Shaping a nanobody against a fungal Cx9C protein

A proline set between a cysteine and a methionine stands out at this site, presenting its ring beside exposed loop backbone, with helices close by. The target is the mitochondrial Cx9C motif-containing protein 4 of Ophiocordyceps australis, and the binder is a 125-residue nanobody. Every structure and binding change described here is a computational prediction, not an observation.

Target sequence: MTKDSPRSDVDAQPPCHPRACAIQNCLVSNNYNEAKCQAAVRALYDCCDAFYERYGNDASTPSCPMASLLQLKMRQLNKQN

Starting nanobody: QVQLVESGGGVVQTGDSLMLSCTVSGHGFSYYNVGWFRQTPRKQREFVAAINHDGKITIYGNSVKGRFTVSRDNAKNMVYLRMNSLKPEDTAVYFCAVIWLFFSPSDILDRVNYWGQGTQVTVSS

Folding the sequences together gives this model.
């Protein structure tokens, strides 16, 4: 069951790659309308958060923003907190 | 860490063509979206061109559209920028960059994860 969650894609090669692909596919399918793809973006950020929890903020994967930028982007998604 | 190395810069004449190369080290090159940017003496980096991870989508800045072509060779871990009909205003340091979220040129600088060191292109009049 955990293998199907966005956070389980930390185990992918490279880490979180399926979540990045999902965003690009969504954007292509929706004429680059970012608003229609927010769920896919959230799923990537969830995976990237798990990636940094496991490997530390100095780690990297091509599919994730750097850890400091990730935190900013996650706050932006939750701006009504 | 991901490292990007640009090469192929140099001094050319107005009207010449030049091809820049970008090698992306580390794991899984075929998963990276890559962009080209340039920085002129005005010191603001300008978007030039980008290509998505499988090469099927390209986007171009307005100042280079029709003259520049971005391409990639995933077997060689290379991204290329072919610059035709070069003008003195194309003189700049050119950077390749990994872009973690690919599309629209607006705000594309906010989507750069890793920058290369840059290569100088000088176009003599």

Numbering is sequential along each chain, not by an antibody scheme. That proline is the target's Pro65, and the nanobody's CDR3 meets it through Trp100 and Asn113. CDR3 also reaches the target's helices, while CDR1 lies against the target's Pro14, His17 and Pro62. Each design makes one replacement in the parent sequence, the best so far, and is compared with it.

Bearing p.Arg111Tyr in CDR3, the binder is predicted to bind more strongly. The arginine forms a salt bridge with the target's Glu34, whereas the tyrosine lies against the target's Lys73, and the binder's Trp100 loses touch with the target's Leu44. An aromatic face beside the lysine's hydrocarbon stem may be worth more than an exposed ion pair. This design becomes the parent sequence.

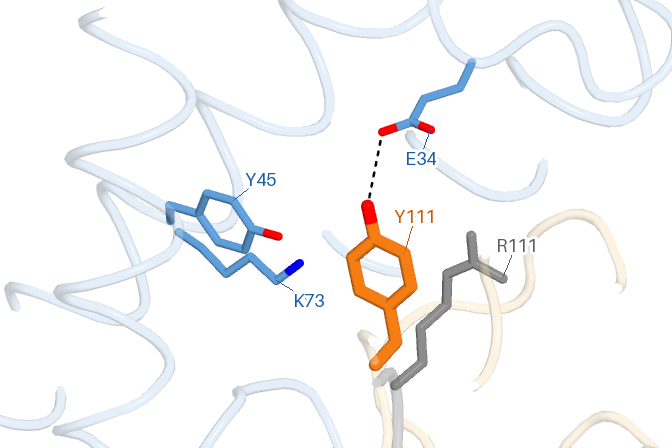
The p.Arg111Tyr replacement near Glu34, Tyr45 and Lys73, with the old side chain gray, the new one orange and target residues blue. Each close-up shows one of several predicted models, with close polar atoms joined by dashes; the text follows the consensus of the predictions, so the two can differ.

Given p.Tyr32Trp in CDR1, the model expects essentially unaltered binding. Either ring rests on the target's Pro62. Elsewhere, the binder's Asp110 gains a backbone hydrogen bond to the target's Lys73, while its Tyr31 and Tyr111 leave the target's His17 and Lys73, respectively. These shifts may cancel, and tyrosine stays.

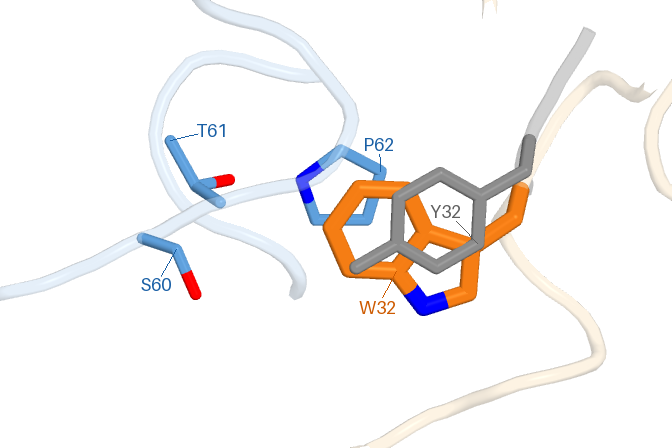
The p.Tyr32Trp replacement with the target's Ser60, Thr61 and Pro62.

A quick look at p.Tyr31Phe, also in CDR1, suggests a neutral change in modelled binding. Both rings touch the target's Pro14, His17 and Pro62, so the hydroxyl appears dispensable. The parent sequence is kept.

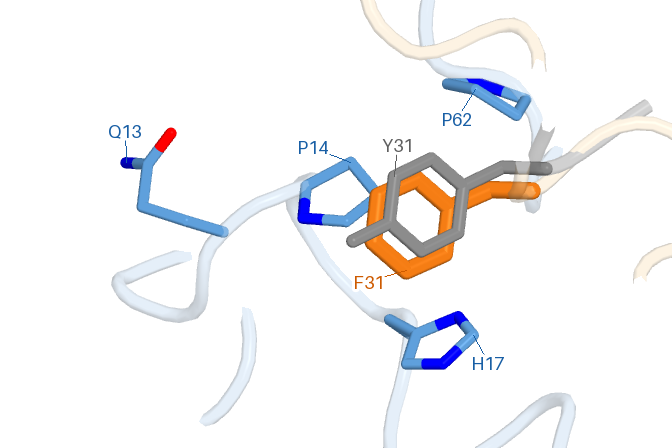
The p.Tyr31Phe replacement with the target's Pro14, His17 and Pro62.

With p.Asp110Pro in CDR3, the binder is predicted to bind less strongly. The aspartate only grazes the target's Lys73, and the proline design cannot be placed reliably, so its contacts are unknown. Proline restricts the backbone and lacks an amide hydrogen, which might disturb the loop. Aspartate stays.

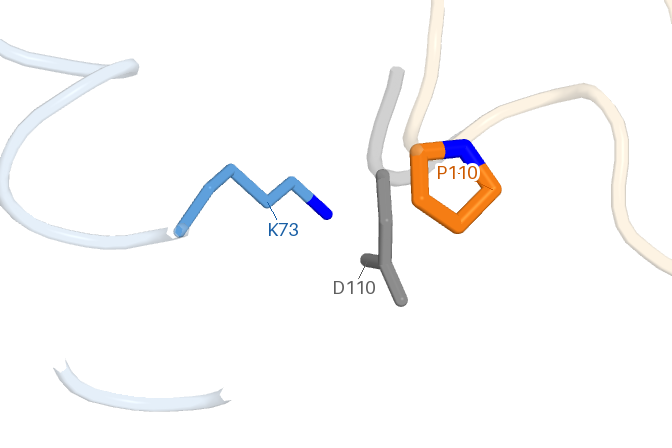
The p.Asp110Pro replacement with the target's Lys73.

For p.Asp107Arg in CDR3, expected binding is about the same. The aspartate sits near the like charge of the target's Glu34, while arginine contacts that glutamate and forms a salt bridge. The pairing looks attractive, but water may screen these charges. The replacement is not kept.

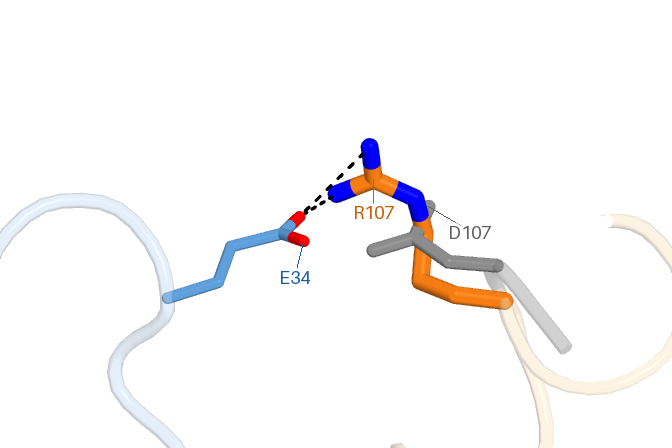
The p.Asp107Arg replacement with the target's Glu34.

In CDR3, p.Asp110Glu seems binding-neutral in the prediction. A marginal contact with the target's Lys73 becomes a salt bridge and a backbone hydrogen bond. The cost of stripping water from the charges may offset the gain, and the parent sequence stands.

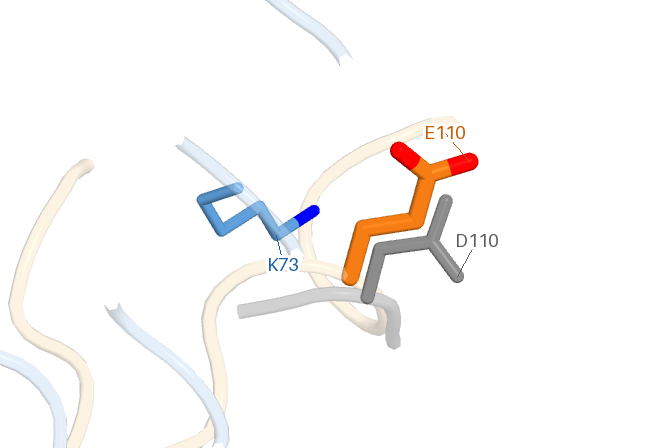
The p.Asp110Glu replacement with the target's Lys73.

Carrying p.Asn113Phe in CDR3, the binder has weaker predicted binding. Asparagine hydrogen-bonds to the backbone of the target's Cys64 and Met66 and touches Pro65; phenylalanine keeps only the proline contact. The binder's Trp100 and Tyr111 also lose the target's Lys73, although its Ile59 gains the target's Tyr32. Exposed backbone probably needs a polar partner, which this ring cannot supply. Asparagine stays.

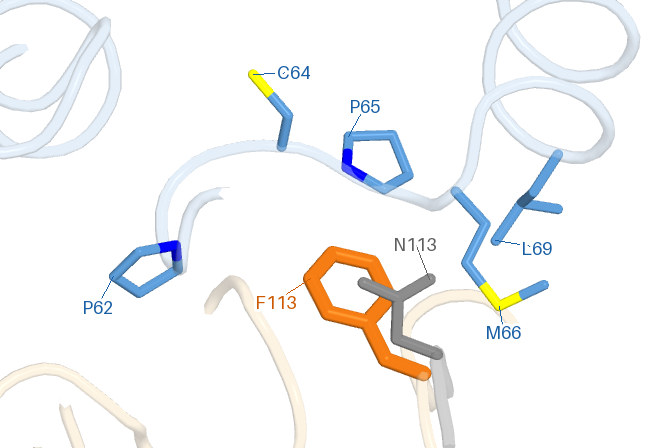
The p.Asn113Phe replacement with the target's Cys64, Pro65 and Met66.

Given p.Ile57Val in CDR2, the model expects little change in binding. Isoleucine touches the target's Gln24 and Tyr32, while the shorter valine holds no lasting contact. This patch apparently contributes little, and the parent sequence is unchanged.

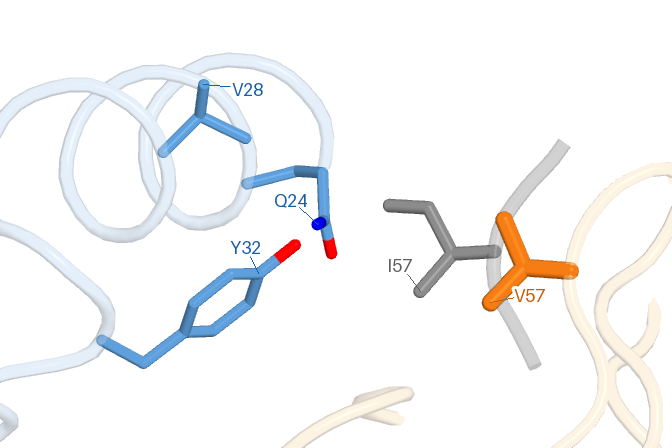
The p.Ile57Val replacement with the target's Gln24, Val28 and Tyr32.

The CDR3 replacement p.Leu101Ile seems to help computed binding. Leucine meets the target's Ile23 and Val41, and isoleucine adds Tyr45. The binder's Ser104 and Asp110 also gain backbone hydrogen bonds to the target's Glu34 and Lys73, respectively. The two side chains are isomers, so the position of the branch probably improves the fit against these hydrophobic helix faces. This becomes the parent sequence.

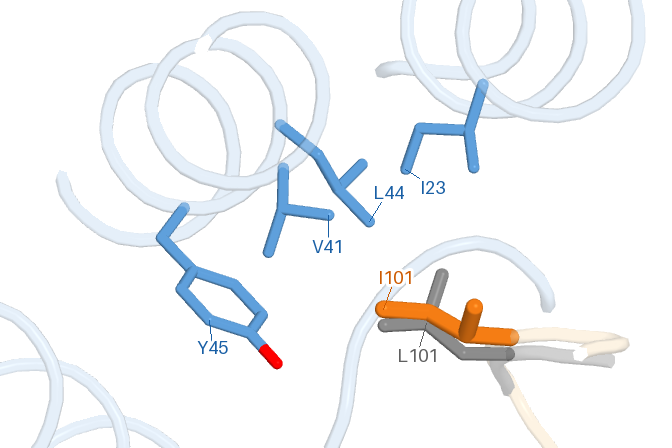
The p.Leu101Ile replacement with the target's Ile23, Val41, Leu44 and Tyr45.

Bearing p.Gly28Phe in CDR1, the binder is predicted to hold the target more tightly. Glycine only brushes the target's Pro62, whereas phenylalanine lies against both Pro14 and Pro62. Aromatic faces pair well with proline rings, which plausibly outweighs the loss of hydrogen bonding between the binder's Ser104 and the target's Glu34. The replacement is carried forward.

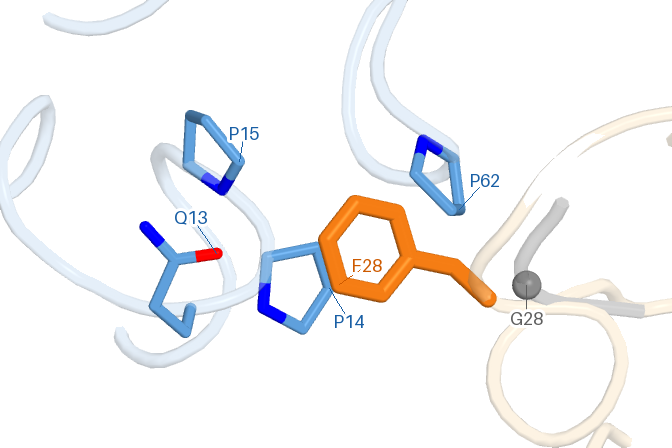
The p.Gly28Phe replacement with the target's Pro14, Pro15 and Pro62.

With p.Asp107Asn in CDR3, the model expects much the same binding. The aspartate has no persistent contact in this parent sequence, and asparagine hydrogen-bonds to the target's Glu34. As with arginine, a better chemical match brings no clear benefit, so aspartate stays.

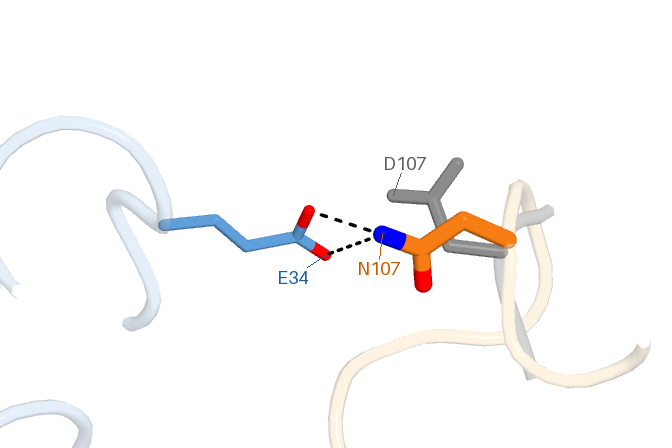
The p.Asp107Asn replacement with the target's Glu34.

On a first reading, p.Trp100Phe in CDR3 looks neutral for predicted binding. Phenylalanine keeps contact with the target's Tyr45, Pro65, Leu69 and Lys73, but gives up Cys64 and the tryptophan's hydrogen bond to Tyr45. Possibly in compensation, the binder's Ser104 regains its hydrogen bonds to the target's Glu34, and its Tyr111 settles against Lys73. Tryptophan is retained.

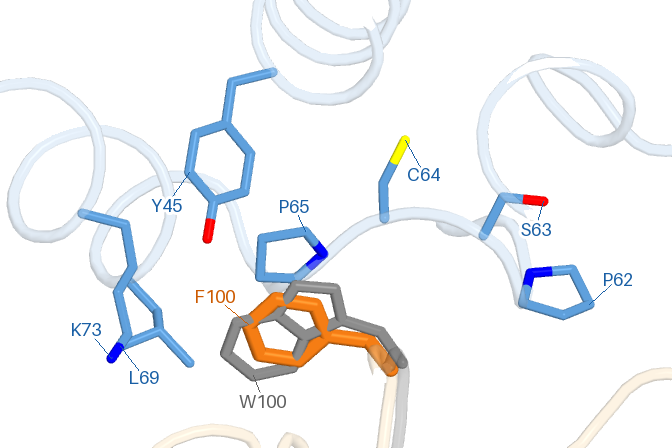
The p.Trp100Phe replacement with the target's Tyr45, Cys64, Pro65, Leu69 and Lys73.

Bearing p.Asp110Glu, now in the newer parent sequence, the binder has about the same predicted strength. Both CDR3 residues make a backbone hydrogen bond to the target's Lys73, and glutamate adds a salt bridge. Again the ion pair seems to count for little, and it is not adopted.

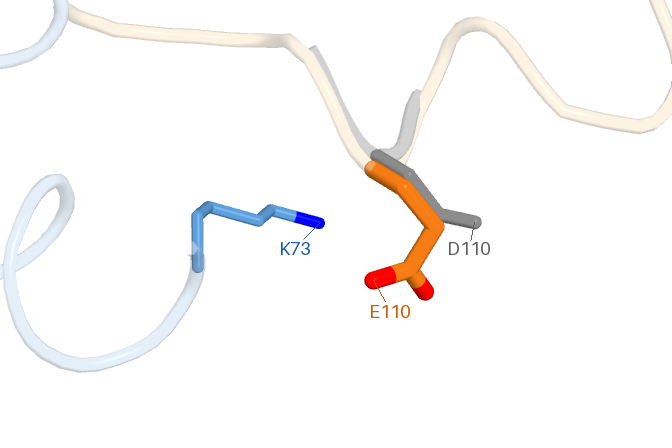
The p.Asp110Glu replacement beside the target's Lys73.

Given p.Tyr111Ala in CDR3, the model expects greatly diminished binding. The tyrosine here only skims the target's Glu34, Tyr45 and Lys73, and alanine makes no stable contact. However, the binder's Trp100 also loses its hydrogen bond to the target's Tyr45 and its contact with Lys73, and its Ile101 leaves the target's Val41. The ring therefore seems to brace its neighbors, perhaps better than arginine does. Tyrosine stays.

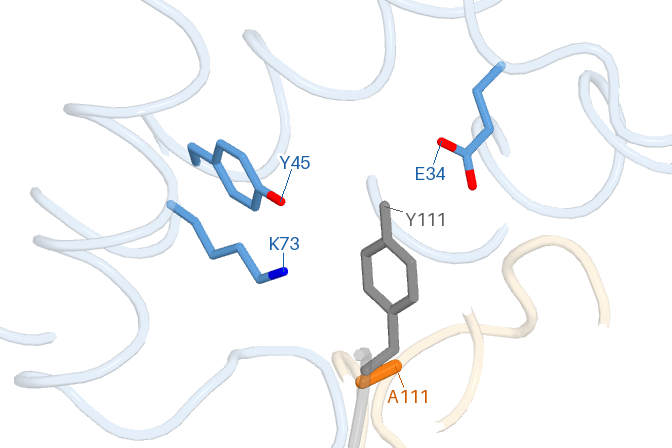
The p.Tyr111Ala replacement with the target's Glu34, Tyr45 and Lys73.

At the end of CDR3, p.Tyr114Lys seems to leave computed binding about level. Tyrosine rests against the target's Met66, while lysine finds no regular partner. The methionine contact appears expendable, and the parent sequence stands.

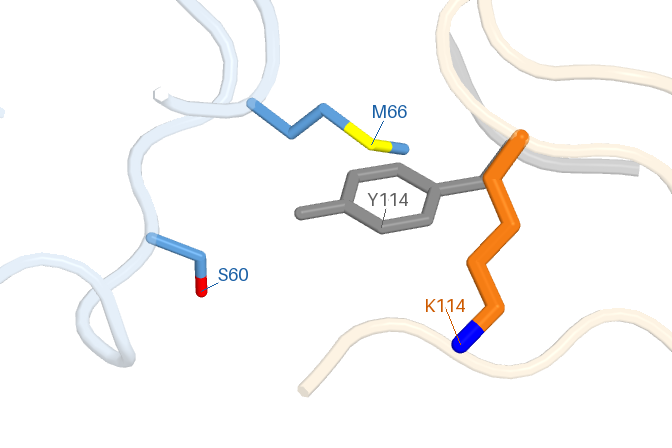
The p.Tyr114Lys replacement with the target's Ser60 and Met66.

With p.Phe28Gln in CDR1, the binder is predicted to bind more weakly. Glutamine keeps the target's Pro62 but loses Pro14. Neither this flexible amide nor the original glycine spans the prolines, which suggests that the broad nonpolar ring is what matters. Phenylalanine stays.

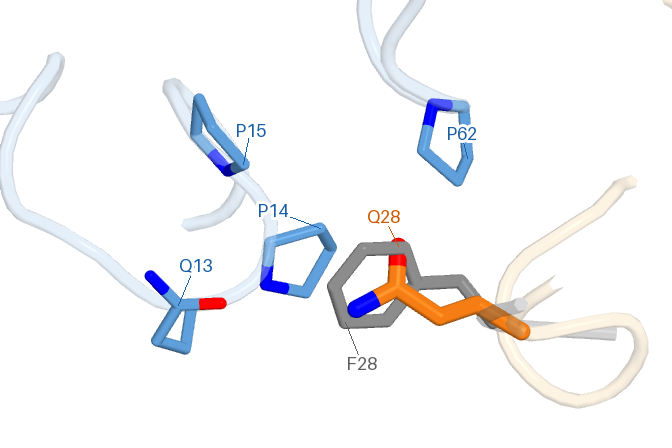
The p.Phe28Gln replacement with the target's Pro14, Pro15 and Pro62.

For p.Phe102Leu in CDR3, the model expects improved binding. Both side chains make only glancing contact with the target's Gln24, Leu27 and Tyr32. The binder's Ile57 gains the target's Gln24, while its Trp100 loses the target's Cys64. These contacts do not explain the improvement. The design becomes the parent sequence.

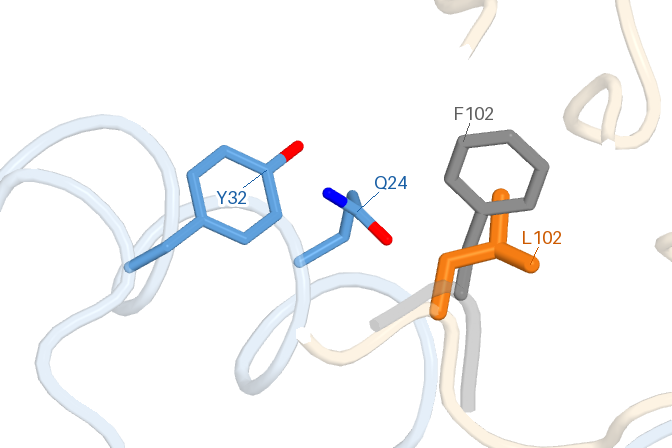
The p.Phe102Leu replacement with the target's Gln24 and Tyr32.

In CDR3, p.Ile101Val seems to hurt modelled binding. Isoleucine reaches the target's Ile23 and Val41, but valine, a carbon shorter, reaches only Ile23. Taken with leucine, this suggests that the position needs both length and a branch near the backbone. Isoleucine stays.

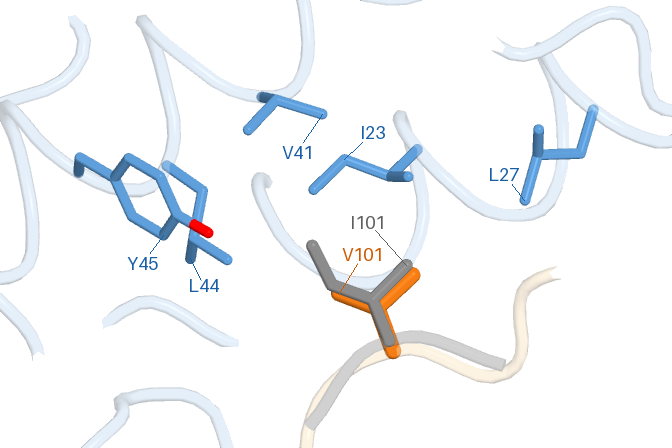
The p.Ile101Val replacement with the target's Ile23, Val41 and Tyr45.

Bearing p.Tyr114Phe in CDR3, the binder is predicted to bind with little change in strength. Either ring lies against the target's Met66, so the hydroxyl seems unimportant, consistent with the tolerance of lysine. The parent sequence is kept.

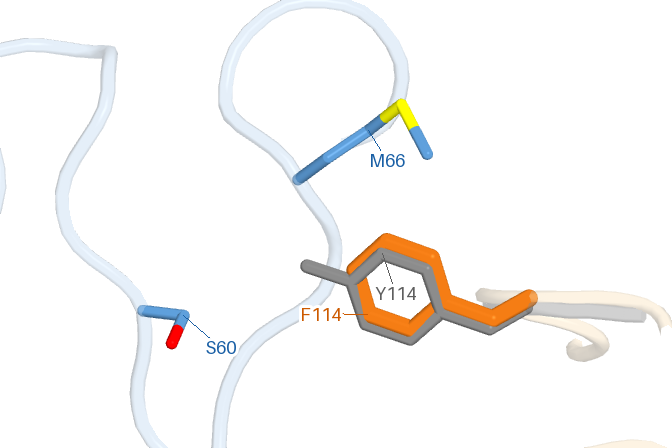
The p.Tyr114Phe replacement with the target's Ser60 and Met66.

The best design overall combines p.Gly28Phe, p.Leu101Ile, p.Phe102Leu and p.Arg111Tyr. Its predicted binding is far better than that of the starting nanobody, although the modelled interface is only moderately certain.

Final nanobody: QVQLVESGGGVVQTGDSLMLSCTVSGHFFSYYNVGWFRQTPRKQREFVAAINHDGKITIYGNSVKGRFTVSRDNAKNMVYLRMNSLKPEDTAVYFCAVIWILFSPSDILDYVNYWGQGTQVTVSS

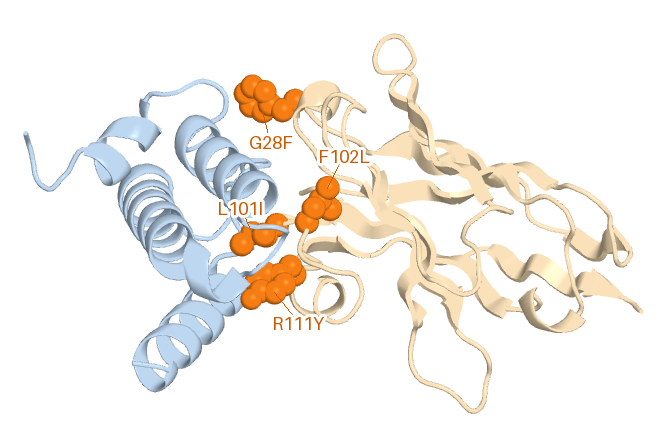
The whole final complex, with the target pale blue, the binder pale orange and side chains that differ from the start as orange spheres.

The predictions favor well-fitted nonpolar side chains around a polar anchor. On the binder, they favor an aromatic ring at 28 to span the target's Pro14 and Pro62, isoleucine at 101 against the target's Ile23 and Val41, and tyrosine at 111 near the target's Lys73. Position 100 accepts tryptophan or phenylalanine against the target's Tyr45, Pro65, Leu69 and Lys73, and asparagine at 113 supplies hydrogen bonds to the backbone of the target's Cys64 and Met66. Leucine is preferred to phenylalanine at 102, for unclear reasons. The binder's Phe103 stays against the target's Leu27 and Glu34, but its importance is untested.

Binder positions 31, 32, 57, 107 and 114 tolerate the replacements tried, and new salt bridges to the target's Glu34 or Lys73 bring no clear predicted gain. What the predictions disfavor is glycine or glutamine at 28, a shorter side chain at 101, proline at 110, phenylalanine in place of the anchor at 113 and, most of all, cutting 111 back to alanine.